Biochemist: The target is large ribosomal subunit protein uL14 from Phytoplasma australiense: MIQKNSRLVVADNSGAKEVLVIGILGGTRRRYANIGDVVVVAVKSGSGGTVKKHDVLKGVIVRSKSGIRHENGSYIKFYDNALVLLKEDLSIIGTRIFGPVVRELGKKFSKIVSLAQLVL

The starting minibinder is: ERDRLSPGLYDPNGSPVVKIADERGRPLVAIFFDARKLSPEETRRNIRETVREVLRGLVRARIRIPASDAFLDIARELQ

Computed backbone of the complex, before any changes:
């Protein structure tokens, strides 16, 4: 389960590569986050550019090893924990999304689903 | 290679599973269908829809799908 101090890979081309979860948004004192949740992260590594090491910003979880139950009754598990970084207005920072995402993200993050190359 | 051409459309316990890997064979996602909670018709429909989505994303996603006979049979049925 993704929680405070979990490490996530960045699934966009924002410049960050790995982040650390420092906070979980939505609901009182949430301990765990999953696909579709917004978290506050600190950037731990990157190539520079728009998003730099030590930046603190928001991101939405797009993949989780814990997985989610699909609306059709199947259960989807990913082999990594990944997020897409967001601006303050909750739009994405990058212009490309890497790897698969789930269709359920489209309810709140339609741009992520439209840019993803594989939507399950 | 362990998951490069994952052949399993079904796990050993009889519940269907679809596994997807990238073009280098690294595992990306596993999709499990709980046949105990879904009817056989619902399960088959959900597997076909999943295969359809994988086929739609095959070129764009740069993925390798498993070359299992079961997956290929389903893919042929979907046209």
């Amino acid at each position: 389960m993704i929680q405070k101090n979990s490490r996530l890979v960045v699934a966009d081309n924002s410049g960050a590569k790995e982040v650390l979860v420092i906070g979980i948004l939505g609901g009182t004192r949430r301990r765990y986050a999953n696909i579709g949740d917004v978290v506050v992260v600190a950037v731990k590594s990157g190539s520079g550019g728009t998003v730099k090491k030590h930046d603190v910003l928001k991101g939405v979880i797009v993949r989780s090893k814990s997985g989610i139950r699909h609306e059709n009754g199947s259960y989807i598990k990913f082999y990594d924990n990944a997020l897409v970084l967001l601006k303050e207005d909750l739009s994405i920072i990058g212009t490309r999304i890497f790897g698969p995402v789930v269709r359920e993200l489209g309810k709140k993050f339609s741009k992520i689903v439209s840019l993803a190359q594989l939507v399950l | 290679e362990r998951d490069r051409l994952s052949p399993g459309l079904y796990d050993p316990n009889g519940s269907p599973v679809v596994k997807i890997a990238d073009e280098r064979g690294r595992p990306l996602v596993a999709i499990f269908f709980d046949a105990r909670k879904l009817s056989p018709e619902e399960t088959r429909r959900n597997i076909r829809e999943t295969v359809r989505e994988v086929l739609r994303g095959l070129v764009r996603a740069r993925i390798r799908i498993p070359a299992s006979d079961a997956f290929l049979d389903i893919a042929r049925e979907l046209q």

Structural biologist: All structures and binding changes here are computed predictions, not measurements.

Biochemist: What does p.Asp3Leu + p.Val29Ala + p.Ala30Arg + p.Glu53Arg do to the binder?

Structural biologist: Asp3 has no steady partner, Val29 touches target Phe78 and Leu120, Ala30 meets target Lys77 and Tyr79, and Glu53 salt-bridges target Arg103. The variant scores level with the start, which remains the working design. Arg30 hydrogen-bonds to target Tyr79, but Ala29 loses target Leu120 and Arg53 faces a like charge, so the effects may cancel.

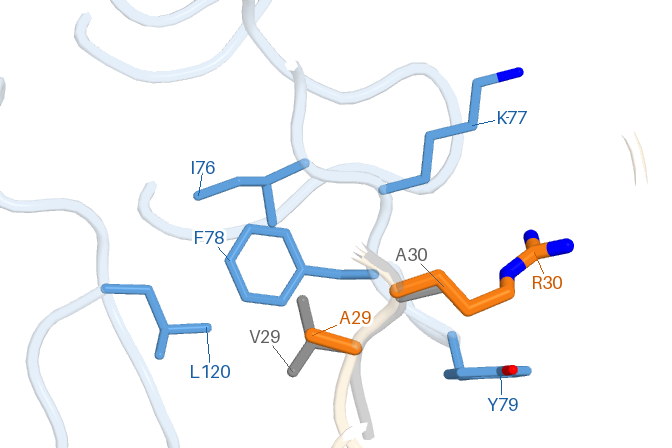
Swaps p.Val29Ala + p.Ala30Arg near target Phe78, Tyr79 and Leu120, with old side chains gray, new ones orange and target residues blue. Only one of the repeated predictions is pictured each time, with dashes for its possible hydrogen bonds; only those that persist from model to model count as bonds in the text.

Biochemist: And p.Leu38Tyr + p.Gly57Tyr?

Structural biologist: Loop residue Leu38 grazes target Asn72, and helical Gly57 grazes target Gln117 and Leu118. The pair is predicted to impair binding. No reliable pose emerges, so crowding by the rings is only a guess.

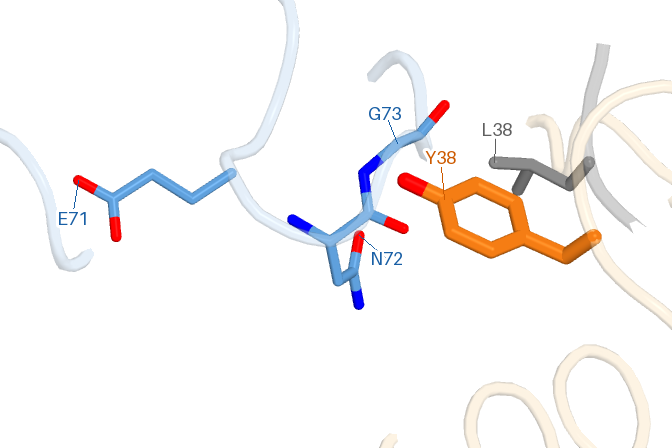
Swap p.Leu38Tyr near target Glu71, Asn72 and Gly73.

Biochemist: What about p.Pro27Ser + p.Ala30Ile?

Structural biologist: Both original residues rest against target Tyr79, and Ala30 pairs its backbone with target Lys77. This variant scores far below the working design. Its placement is too uncertain to show which swap matters.

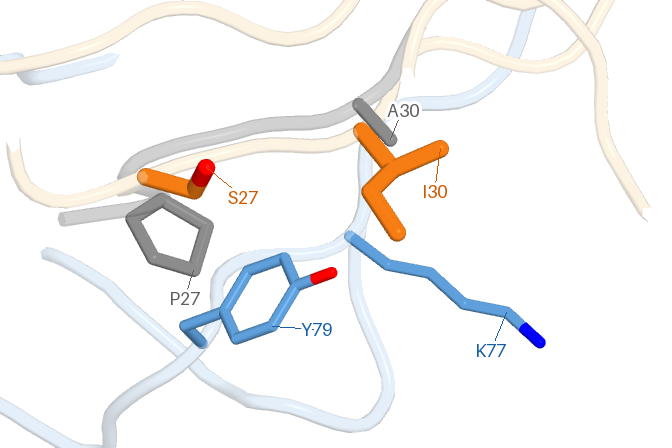
Swaps p.Pro27Ser + p.Ala30Ile near target Lys77 and Tyr79.

Biochemist: How does p.Pro27Leu + p.Glu53Arg fare?

Structural biologist: Pro27 touches target Tyr79, and Glu53 pairs with target Arg103. Predicted binding is essentially unchanged. Leucine keeps the ring contact, while arginine replaces attraction with like charges, suggesting the salt bridge is dispensable.

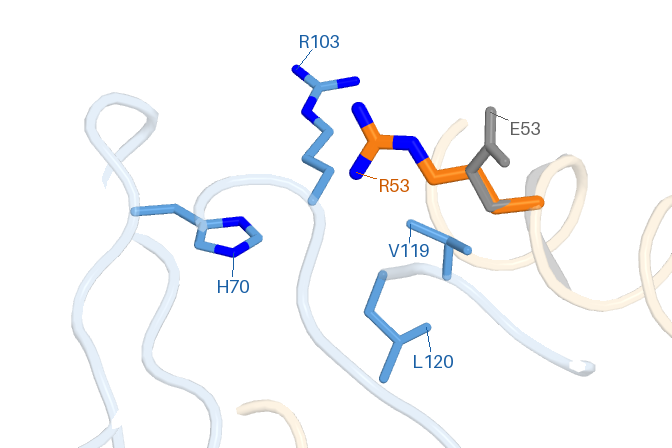
Swap p.Glu53Arg near target His70 and Arg103.

Biochemist: And p.Lys19Phe + p.Ile63Lys?

Structural biologist: These strand residues only brush the target, at its Tyr79 and Leu118 respectively. The prediction is about even. Phe19 settles against that tyrosine as binder Ala30 loses it, perhaps an equal trade, and Lys63 finds no steady partner.

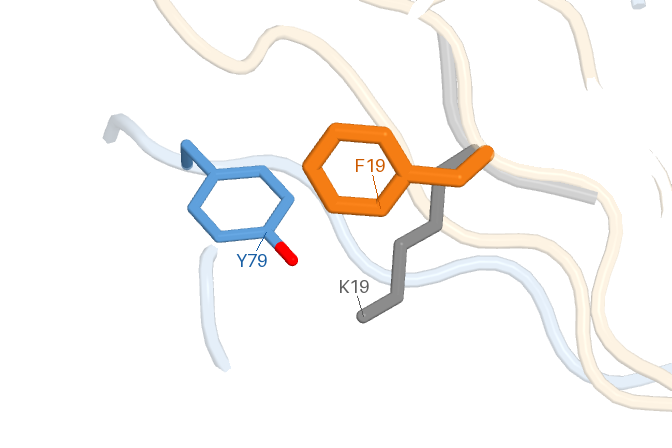
Swap p.Lys19Phe near target Tyr79.

Biochemist: What does p.Phe32Thr do alone?

Structural biologist: Phe32, in the binder's second strand, pairs its backbone with target Tyr75 and lies against target Tyr75 and Lys77. The swap is expected to reduce affinity. Threonine keeps the pairing and adds a hydrogen bond to that backbone, but in this setting apparently cannot make up for the ring's packing.

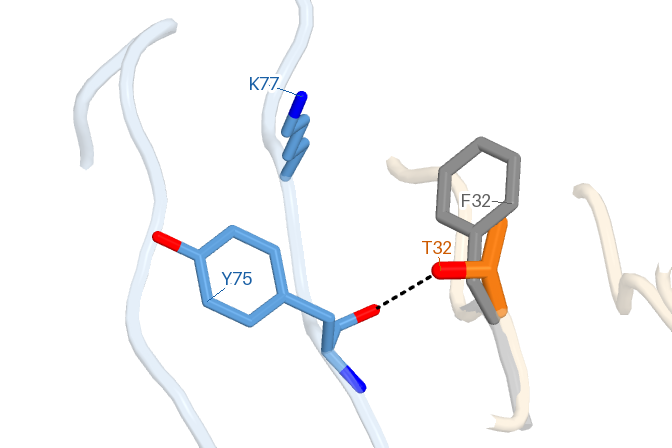
Swap p.Phe32Thr near target Tyr75 and Lys77.

Biochemist: What about p.Val29Ala + p.Lys37Arg + p.Gly57Gln + p.Leu58Met?

Structural biologist: Val29 touches target Phe78 and Leu120, Lys37 sits near target Arg69, Gly57 skims target Gln117 and Leu118, and Leu58 has no lasting contact. This variant is predicted to bind more tightly and becomes the working design. Gln57 reaches from the helix to target Leu118 and hydrogen-bonds to the backbone of target Val119. Arg37 leans on target Arg69 despite their like charges, Ala29 keeps only target Phe78, and Met58 stays unengaged. Glutamine's length and amide plausibly help, though no swap is isolated.

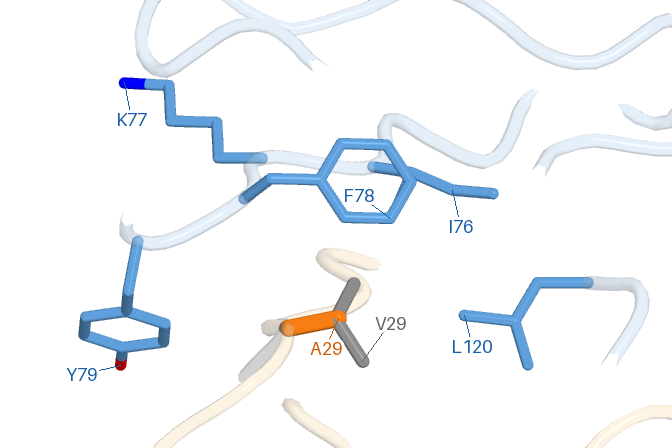
Swap p.Val29Ala near target Phe78 and Leu120.

Biochemist: And p.Ala30Arg + p.Asn46Leu?

Structural biologist: Ala30 meets target Lys77 and Tyr79, while helical Asn46 touches target Asn72 and hydrogen-bonds to its backbone. The pair comes out ahead in the prediction and is carried forward. Arg30 keeps alanine's contacts, Leu46 keeps the packing without the hydrogen bond, and binder Leu38 now meets target Gly73. A snugger nonpolar fit against this turn may contribute.

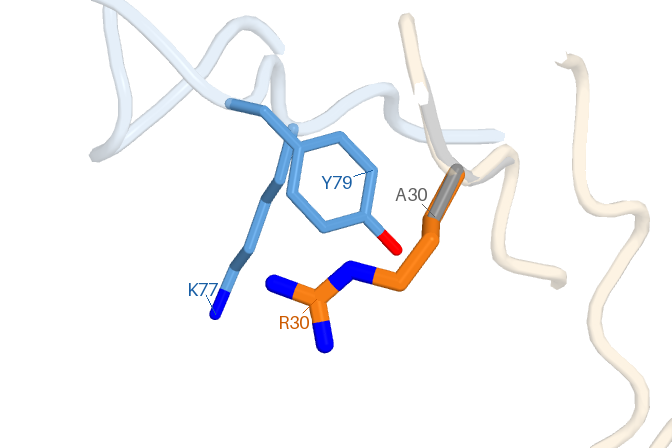
Swap p.Ala30Arg near target Lys77 and Tyr79.

Biochemist: How about p.Phe32Thr + p.Glu53Arg?

Structural biologist: Phe32 covers target Tyr75 and Lys77, and Glu53 bridges to target Arg103. Expected affinity hardly moves, so the working design stands. The ring packing and salt bridge disappear; new contacts, binder Ala29 with target Ile76 and binder Arg37 with target Arg69, may compensate.

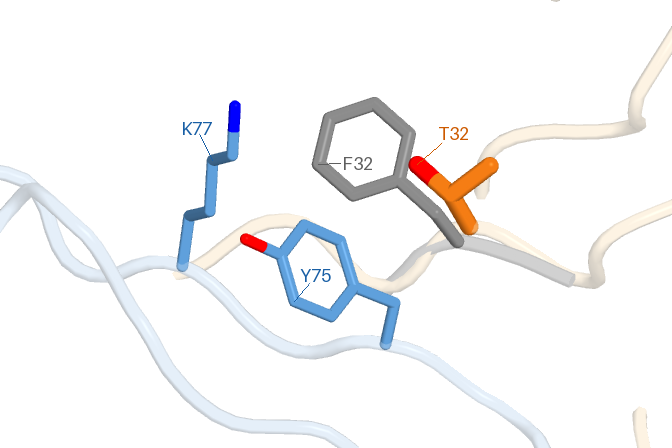
Swap p.Phe32Thr beside target Tyr75 and Lys77.

Biochemist: What happens with p.Ala29Gln + p.Asp34Tyr + p.Leu38Ser + p.Leu46Met?

Structural biologist: Ala29, Leu38 and Leu46 touch target Phe78, Gly73 and Asn72 respectively. Asp34 salt-bridges target Arg69 and pairs its backbone with target Gly73. The variant is predicted to bind much more weakly. It has no dependable pose; removing the acid or putting polar groups at packing sites could be responsible.

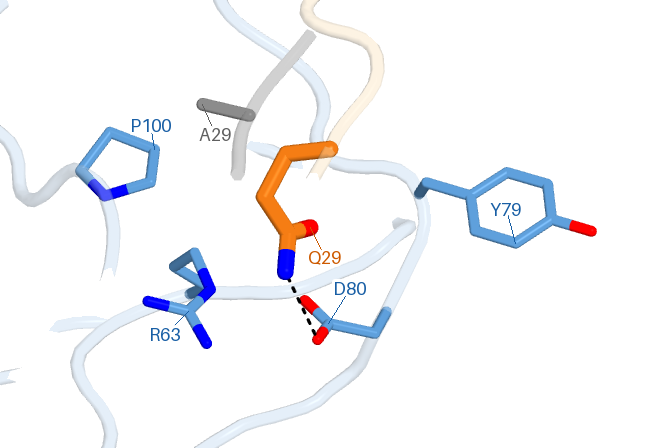
Swap p.Ala29Gln near target Arg63, Tyr79, Asp80 and Pro100, with the old binder laid onto the new pose.

Biochemist: And p.Pro27Ile + p.Val54Tyr?

Structural biologist: Pro27 rests on target Tyr79, and helical Val54 just reaches target Leu120. These swaps are expected to reduce affinity sharply. Ile27 keeps its partner and Tyr54 meets target Leu118, but the binder loses contacts with target Gly73 and Tyr75. Since leucine at 27 appears tolerated, the bulky tyrosine may be shifting the binder, though isoleucine could contribute.

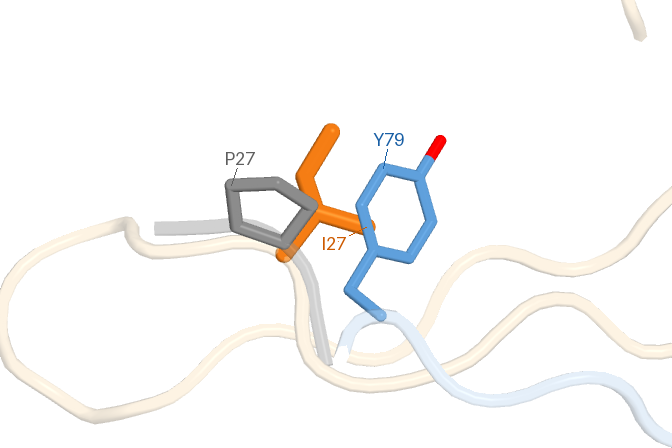
Swap p.Pro27Ile near target Tyr79.

Biochemist: What about p.Ile20Val + p.Phe32Thr?

Structural biologist: Ile20, in the first strand, contacts target Leu120, and Phe32 covers target Tyr75 and Lys77. The variant scores below the working design. The shorter valine only skims target Leu118 and Leu120, and Thr32 keeps just its backbone pairing, so trimming both probably sacrifices too much packing.

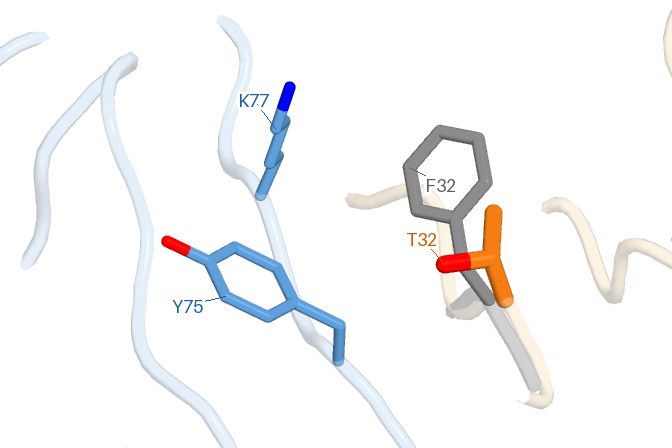
Swap p.Phe32Thr with target Tyr75 and Lys77.

Biochemist: And p.Lys19Glu + p.Phe32Thr?

Structural biologist: Lys19 has no stable contact here, and Phe32 again covers target Tyr75 and Lys77. This pair is predicted to improve binding and joins the working design. Glu19 brushes target Tyr79, Thr32 retains only backbone pairing, and binder Arg37 regains its packing against target Arg69, while backbone bonds to target Gly73 and Tyr79 vanish. These contacts don't explain the gain, though an acid may suit the target's basic groups.

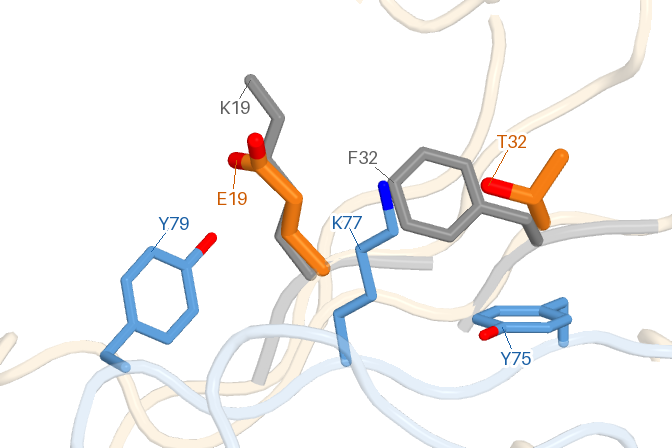
Swaps p.Lys19Glu + p.Phe32Thr near target Tyr75, Lys77 and Tyr79.

Biochemist: How does p.Ile20Tyr + p.Arg30Tyr fare?

Structural biologist: Ile20 touches target Leu120, and Arg30 meets target Lys77 and Tyr79. The variant comes out far behind in the prediction. Both tyrosines keep those partners, but binder Leu28 loses target Pro100 and binder Asp34 loses its salt bridge to target Arg69. The rings may fit only by displacing other parts of the interface.

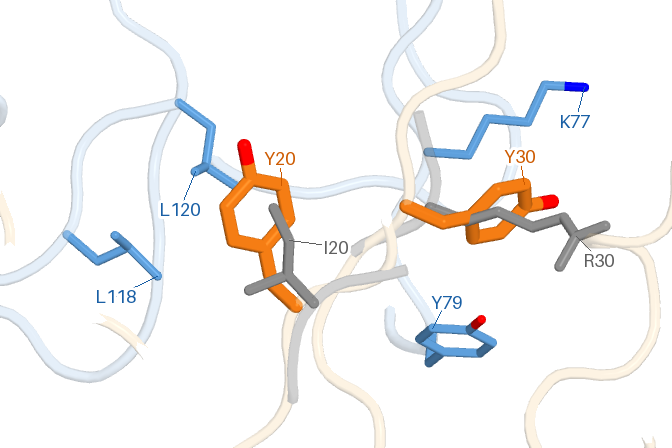
Swaps p.Ile20Tyr + p.Arg30Tyr near target Lys77, Tyr79 and Leu120.

Biochemist: And p.Asp69Pro?

Structural biologist: Asp69 lies in a binder loop with no steady target contact. The variant scores above the working design and replaces it. Proline has no partner either, so contacts offer no explanation; it might stiffen the loop.

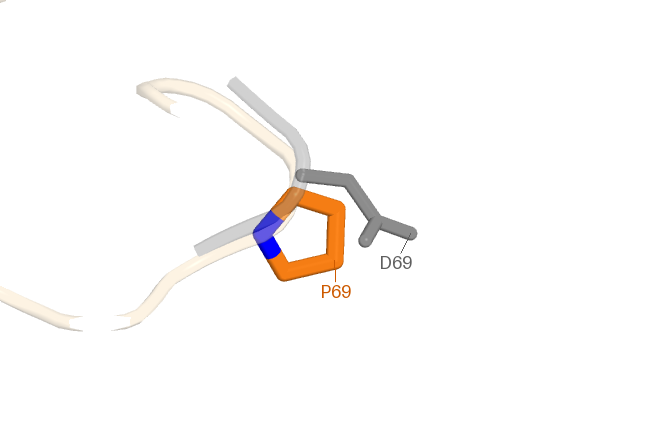
Swap p.Asp69Pro, with no target residue close enough to draw.

Biochemist: Which design leads overall?

Structural biologist: The one carrying p.Lys19Glu + p.Val29Ala + p.Ala30Arg + p.Phe32Thr + p.Lys37Arg + p.Asn46Leu + p.Gly57Gln + p.Leu58Met + p.Asp69Pro, predicted to bind far more tightly than the start: ERDRLSPGLYDPNGSPVVEIADERGRPLARITFDARRLSPEETRRLIRETVREVLRQMVRARIRIPASPAFLDIARELQ

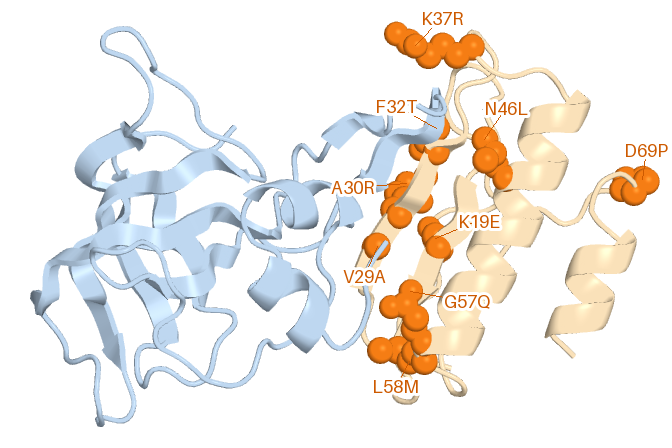
The final complex, with the target pale blue, the binder pale orange and side chains that differ from the start as orange spheres.

Biochemist: What does this target want from a binder?

Structural biologist: The predictions favor a strand whose positions 30 and 32 pair backbones with target Lys77 and Tyr75. Around it they favor nonpolar packing: binder Ile20, Pro27, Leu28, Ala29 and Ile31 against target Leu120, Tyr79, Pro100, Phe78 and Ile76 respectively. They also favor an acid at 34 for target Arg69, leucines at 38 and 46 beside target Gly73 and Asn72, and glutamine at 57 reaching the backbone of target Val119, with binder Val54 and Met58 against target Leu118.

Elsewhere on the binder, arginine suits 30 and proline suits 69, while threonine at 32 comes out ahead only alongside Glu19. The predictions disfavor variants with tyrosine at 20, 30, 34, 38, 54 or 57, or with Ser27 plus Ile30, although each of those warnings rests on combined swaps.